# Mutating a minibinder against a bacterial tautomerase cis-CaaD-like domain-containing protein

Target sequence: MQASPPDGPPCRQPGFPETSSFLHPEKTMPLWKIYHPENAFSDEDKQAIAQRITAVYCDLPRFYVGVVFEAVARTSFFIGGEPADDFVRISVDHIARQIRDEETKTRFLEGVRRQLSPFIADRGLRWEMHVDETPFSLWSIQGLRPPVPGTPEGEKWRLDNRPAAY

Starting binder: MTQEELKELIRRASAQAERLAEEIDDAEVNLIVMQLFFLELAADPPEEYEGLTEAQRQTYVERLANLVRDAEERLAEIVRRAQ

Predicted complex (target, then binder):
């Protein structure tokens, strides 16, 4: 089969009767966008941060995790209306994984703090993060709908660490 | 292994890692805590099993269990070195 089957999700219909993959994507497809002062991170720092973030998602194929660093000039970065050269702003997209309860959100945010402190807080940088959660059904990798984990196709993508037509 | 056994394994490992993270600020411990957190999410939702055969569900459960056991071994090694 060269393409995904026709979409199973009823895009607007209440009372969806079948249990299909679009009902639940408790899977994370993370994209981390890290806006930072031009001199905050060396190339080695960026490599270490990206590897550390990627390793967190050990249940995912590694290629699912994206980390982008955006160095921002002091004249283009404002906090409270003032130029900032000591502030790191992190925006995370969690595609297909939603954290539902407040205790779990607290555990996640504390984990991020501990993970990144050696690069951010311990260096005297201020910082802020937030997470956006987006639907699995609007996710495409090289034009393909990611397969459900546990299926033969899902296992192939994980083992090969790359997408493949199915 | 059953899904309930997997959830218990993760819960136990996660509690242990989180307690250690409160005692020492160690990069590997902090990583293990986050890995177990995401394994917990991966193991919980029944919807991730929809459409899978029983054999496929069992393969998924065993894969997660292996990741948890690897995390437990890493945590135990850290504890031994800290003694």
């Amino acid at each position: 089969m060269q393409a995904s089957p026709p979409d199973g999700p009823p895009c607007r219909q209440p009372g969806f009767p079948e249990t299909s993959s679009f009902l639940h994507p408790e899977k994370t497809m993370p994209l981390w966008k890290i806006y930072h002062p031009e001199n905050a991170f060396s190339d080695e720092d960026k490599q270490a941060i990206a590897q550390r973030i990627t390793a967190v998602y050990c249940d995912l194929p590694r290629f699912y995790v994206g980390v982008v660093f955006e160095a921002v000039a002091r004249t283009s970065f404002f906090i409270g209306g003032e130029p900032a050269d000591d502030f790191v702003r992190i925006s995370v997209d969690h595609i297909a994984r939603q954290i539902r309860d407040e205790e779990t959100k607290t555990r996640f945010l504390e984990g991020v703090r501990r993970q990144l402190s050696p690069f951010i807080a311990d260096r005297g940088l201020r910082w802020e993060m937030h997470v956006d959660e987006t639907p699995f059904s609007l996710w495409s990798i090289q034009g393909l709908r990611p397969p459900v984990p546990g299926t033969p196709e899902g296992e192939k993508w994980r083992l090969d660490n790359r997408p493949a037509a199915y | 292994m059953t899904q309930e056994e997997l959830k218990e394994l993760i819960r136990r490992a996660s509690a242990q890692a989180e307690r250690l993270a409160e005692e020492i600020d160690d990069a590997e411990v902090n990583l293990i805590v986050m890995q177990l957190f995401f394994l917990e999410l991966a193991a919980d939702p029944p919807e991730e099993y929809e459409g899978l055969t029983e054999a496929q569900r069992q393969t998924y459960v065993e894969r997660l269990a292996n990741l948890v056991r690897d995390a437990e071994e890493r945590l135990a090694e850290i504890v031994r070195r800290a003694q």

Every structure and binding effect described here is computed rather than measured.

## 1. E18D/F38Q/E48Y

If the binder acquires E18D/F38Q/E48Y, the complex is predicted to be much less stable. Binder F38 sits against target V56, Y57, H94 and F108, whereas Q38 finds no lasting partner. The shorter D18 loses the salt bridge to target R107, and loop residue 48 trades contact with target E26 for a brush with H24. The pose moves, and binder F37 and E40 also let go of R107, so blame is hard to assign.

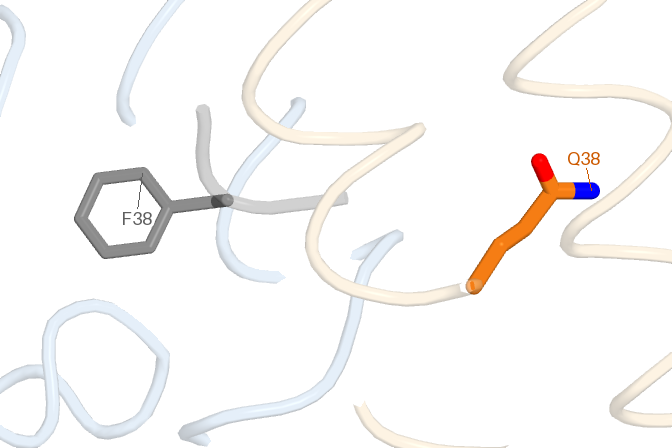
F38Q with the old binder laid onto the new pose, old side chain gray and new orange; target residues, blue in these close-ups, are too distant to appear. Throughout, dashed lines are the polar contacts of just the one model drawn; the text goes by what most predictions agree on, which may be fewer bonds.

## 2. M34L/F37W/E48M

Following M34L/F37W/E48M, the complex shows impaired binding in the model. On binder helix 2, L34 keeps methionine's contacts with target V56, F108 and G111. W37 holds only target R107, giving up I99, T104 and F108, and M48 merely grazes the target. The larger indole may fit poorly, but it isn't tested alone.

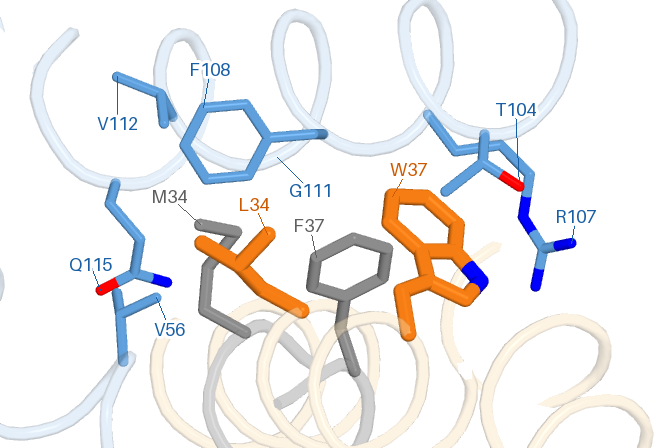
M34L/F37W with target V56, T104, R107, F108, G111, V112 and Q115.

## 3. L52M

With L52M, predicted engagement is comparable to the baseline. This binder loop residue goes from skimming target V148, P149 and T151 to resting on V148. One hydrophobic side chain seems about as good as the other, and leucine stays.

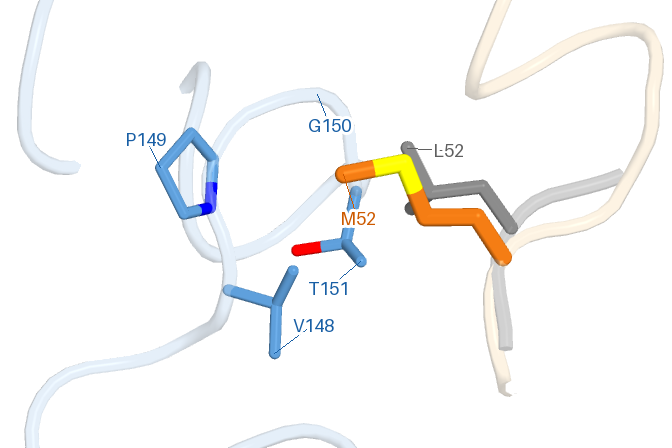
L52M with target V148, P149, G150 and T151.

## 4. Y60R

Y60R is expected to raise affinity, and it becomes the baseline. The contacts don't explain why: on binder helix 3, tyrosine lies against target P149, arginine only brushes it, and binder R63 loses its salt bridge to target E155. A positive charge near the target's acidic D59 could help, though that is an inference.

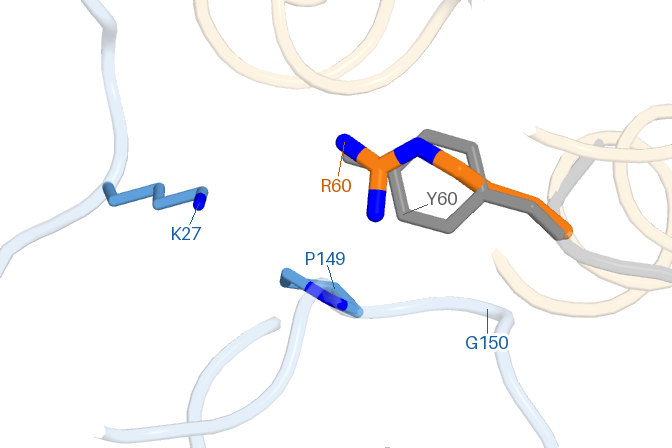
Y60R with target K27, P149 and G150.

## 5. E22F/Y49F/L67V

The E22F/Y49F/L67V change sharply decreases computed affinity. Binder position 22 loses a faint contact with target R114. Loop residue 49 keeps target P149 and exchanges K27 for F136 and V148, while V67 settles against target C58. Little here accounts for the drop, though replacing a charged residue with a phenylalanine that has no target partner may be costly.

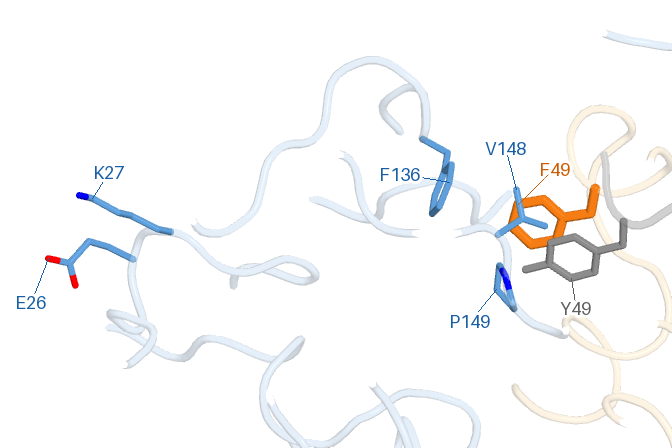
Y49F with target E26, K27, F136, V148 and P149.

## 6. Q56H

Give the binder Q56H and the modelled complex is less stable. Glutamine on helix 3 skims target G150, T151 and P152. Histidine leans on T151, while binder L52 loses both G150 and T151. The ring may be displacing a more useful neighbor.

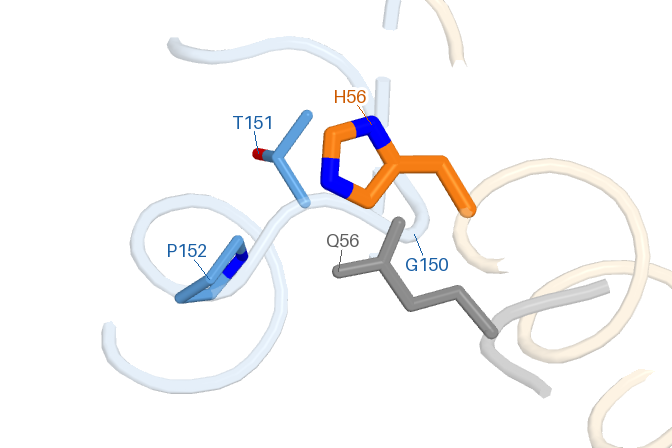
Q56H with target G150, T151 and P152.

## 7. L64A

After L64A, predicted binding is weaker. Alanine gives up leucine's light touch on target D59. Binder L52 again leaves target G150 and T151, with binder Q56 and R60 moving in. Leucine's bulk may help position helix 3 and the preceding loop.

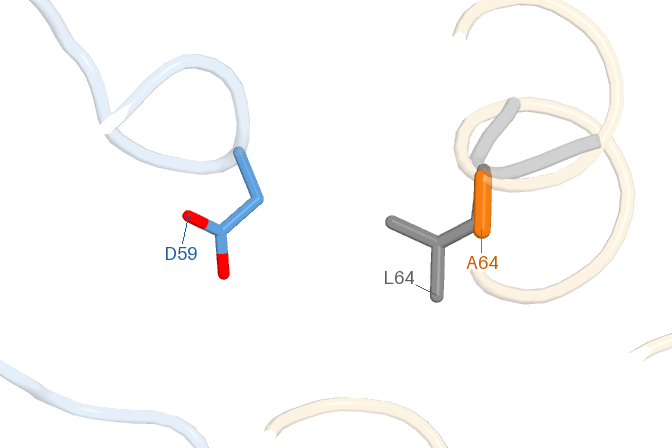
L64A with target D59.

## 8. E40Y

E40Y reduces computed engagement relative to the baseline. The glutamate on binder helix 2 forms a salt bridge with target R107, which neutral tyrosine cannot replace, and binder F37 loses R107 too. This single mutation suggests that the acid both pairs with the arginine and holds it in place.

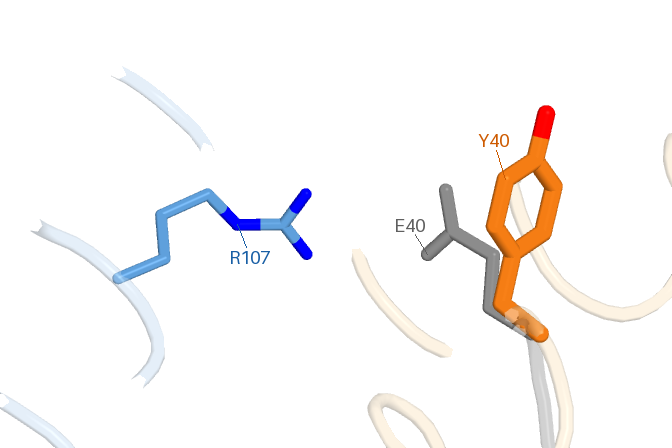
E40Y with target R107.

## 9. L31M/E47M/L64F

L31M/E47M/L64F is expected to leave affinity about intact. Binder M31 keeps target A55 and V56 and adds R52, M47 reaches target H24, and F64 presses on target D59. Meanwhile, binder F37 loses target I99. The added contacts bring no net benefit, so the baseline stands.

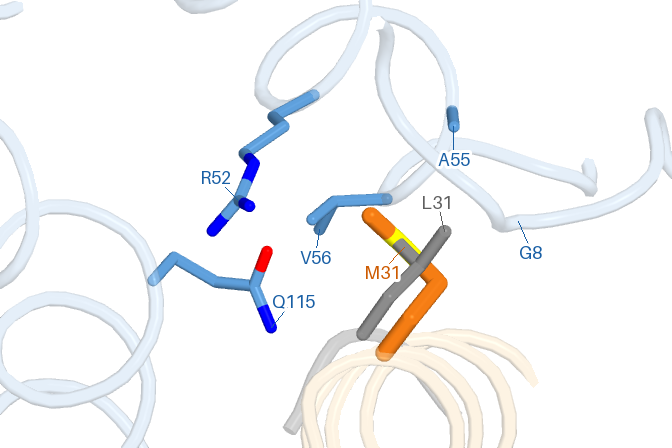
L31M with target G8, R52, A55, V56 and Q115.

## 10. S14D/F38L/L41M

S14D/F38L/L41M greatly decreases predicted affinity, and the binder can't be placed reliably, so its new contacts are unknown. In the baseline, binder S14 hydrogen-bonds to target R107, F38 nestles among target V56, Y57, H94, R97 and F108, and L41 lies along R97. Disturbing all three may simply be too much.

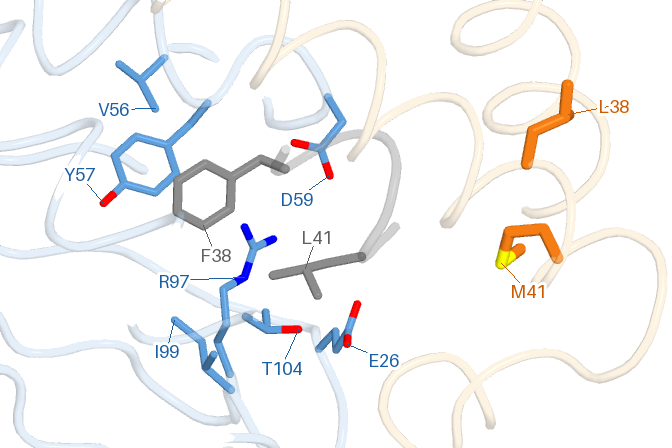
F38L/L41M laid onto the earlier design's pose, with target E26, V56, Y57, D59, R97, I99 and T104.

## 11. A27V/N30K/F37I

With A27V/N30K/F37I, the complex is predicted to be less stable. Binder V27 stays marginal near target R52 and Q115, and K30 keeps asparagine's contact with target R114 but puts a positive charge beside it. I37 retains only target R107 of phenylalanine's four partners. Either repulsion or lost packing could be responsible.

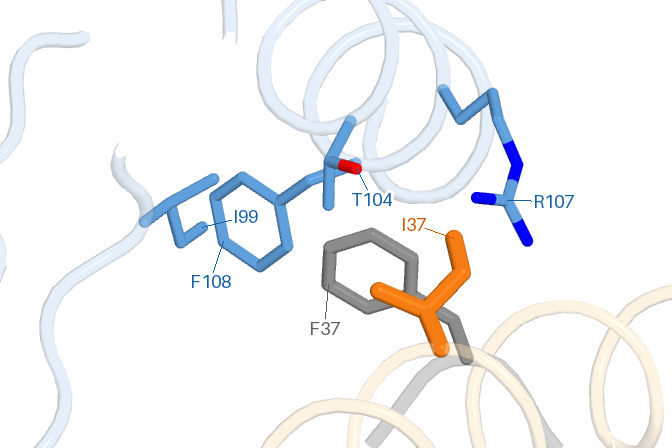
F37I with target I99, T104, R107 and F108.

## 12. E28L

Following E28L, modelled binding is severely impaired. Neither side chain at this helix 2 position keeps contact with the target, so direct contacts offer no explanation. The glutamate might support the binder's fold or provide a longer-range attraction to target R52.

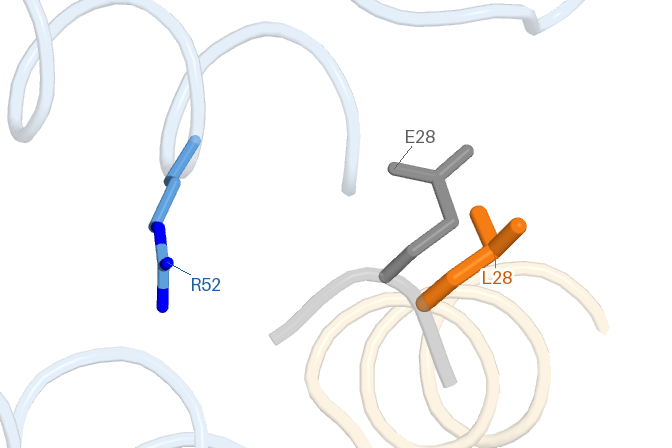
E28L with target R52.

## 13. M34L/F37I/F38D

M34L/F37I/F38D improves predicted engagement and becomes the baseline. Binder L34 keeps target V56, F108, G111 and Q115 and adds V112, while I37 narrows its contacts to target R107 and F108. D38 gives up target V56, H94 and F108, stays against Y57 and R97, and forms a salt bridge with R97. Binder E18, A21 and L41 gain packing against target R107, R114 and I99, respectively.

M34L and F37I each appeared in a weaker mutant earlier, which makes the new charge pair a tempting explanation. Nothing isolates it, though, and the three may work only together.

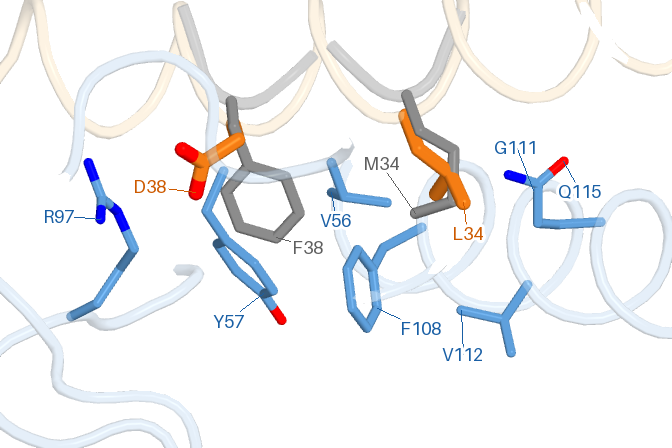
M34L/F38D with target V56, Y57, R97, F108, G111, V112 and Q115.

## 14. S14T/Y49F/Q56K

S14T/Y49F/Q56K is expected to lower affinity substantially. Binder T14 loses serine's hydrogen bond to target R107. F49 adds target A96 and F136 to V148 and P149, and K56 forms a salt bridge with target E153. However, binder R60 loses a salt bridge it now has with target D59, and binder D38 ends up near that same acid. The gains apparently don't cover the lost polar contacts and added repulsion.

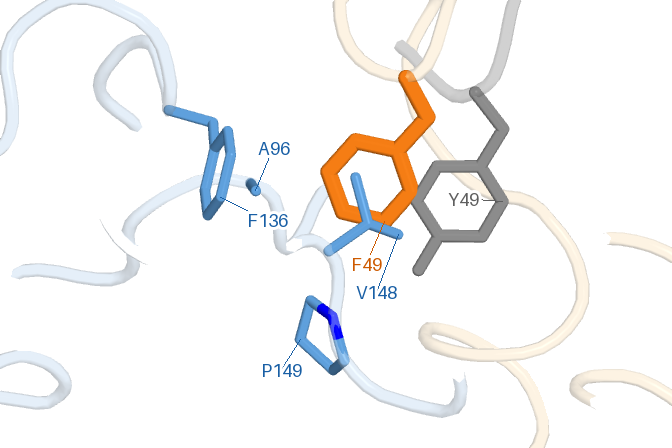
Y49F with the old binder laid onto the new pose, showing target A96, F136, V148 and P149.

## 15. L34W/I37T/E50R

The L34W/I37T/E50R change causes a large fall in computed affinity. Binder W34 keeps all of leucine's partners and reaches target W32 and I53 as well. T37 still meets target R107 and F108, and loop position 50 stays off the interface. Binder A21 and L52 lose contacts, and D38 approaches target D59. Tryptophan may be too bulky to let the rest seat properly, although the other mutations could contribute.

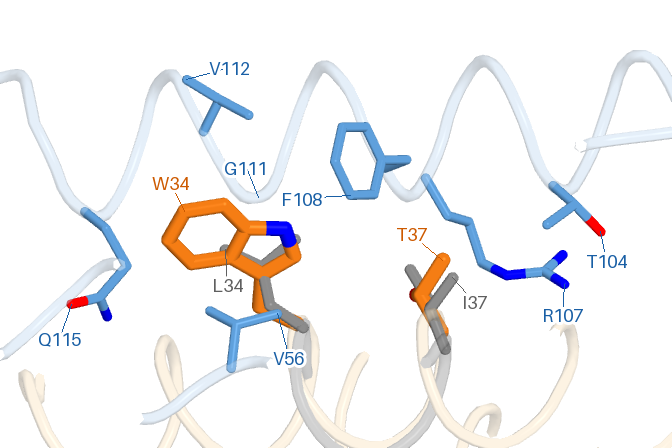
L34W/I37T with target V56, T104, R107, F108, G111, V112 and Q115.

## 16. L34D/D38F/R63Q

If the binder takes on L34D/D38F/R63Q, the predicted complex is far less stable. Binder D34 hydrogen-bonds to target Q115 but loses F108 and V112, putting a charge on a hydrophobic patch. F38 regains target V56 and F108 at the cost of the R97 salt bridge, and Q63 drops arginine's salt bridge to target D59. The pose also moves, and any of the three could be responsible.

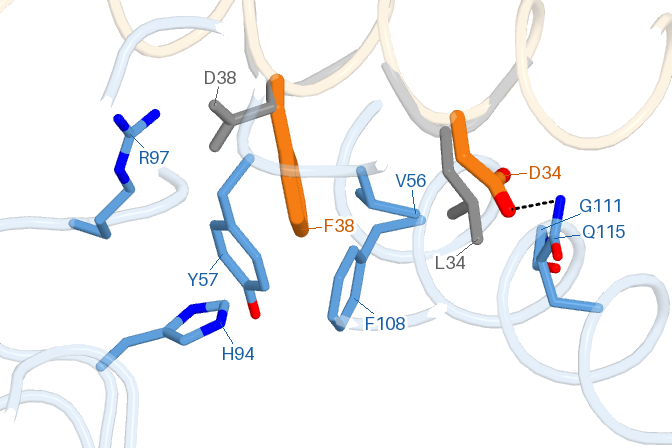
L34D/D38F with target V56, Y57, H94, R97, F108, G111 and Q115.

## What this target wants from a binder

The best design is mutant 13, which carries M34L/F37I/F38D/Y60R and is predicted to bind far better than the start, with a confidently modelled interface.

Final binder: MTQEELKELIRRASAQAERLAEEIDDAEVNLIVLQLIDLELAADPPEEYEGLTEAQRQTRVERLANLVRDAEERLAEIVRRAQ

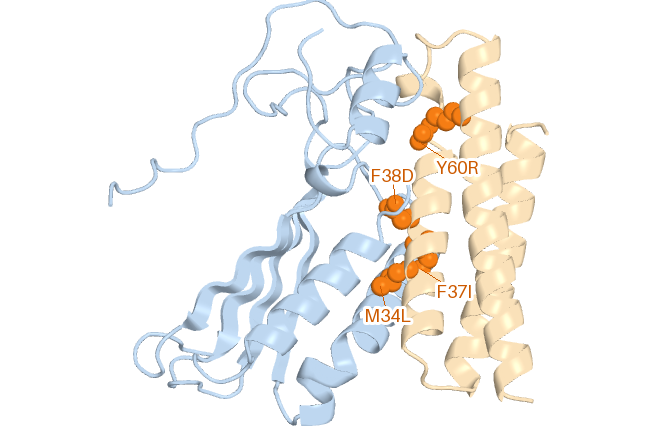
The final complex, target pale blue and binder pale orange, with side chains that differ from the start as orange spheres.

The predictions favor moderately sized hydrophobic residues along binder helix 2: L31 on target A55 and V56, L34 on V56, F108 and V112, I37 on R107 and F108, and L41 on R97 and I99. Binder Q35 adds a hydrogen bond to the backbone of target A55.

Around that core, they favor complementary polar groups. Target R107 takes salt bridges from binder E18 and E40 and a hydrogen bond from S14. Target R97 pairs with binder D38, in the company of L34 and I37, and target D59 pairs with binder R60 and R63. Of these, only E40 and R60 are supported by single mutations.

At the edge, the models favor keeping binder Y49 and L52 against the target's 148–151 loop, glutamine at binder 56 and a large hydrophobic residue at 64. Binder E28 is worth keeping despite its lack of contacts.

They disfavor breaking the network around target R107 and, on evidence from combined mutations only, tryptophan at binder 34 or 37, an acid at 34, and phenylalanine at 49. Extra contacts alone are a poor guide, since several mutants gain them and still lose predicted affinity.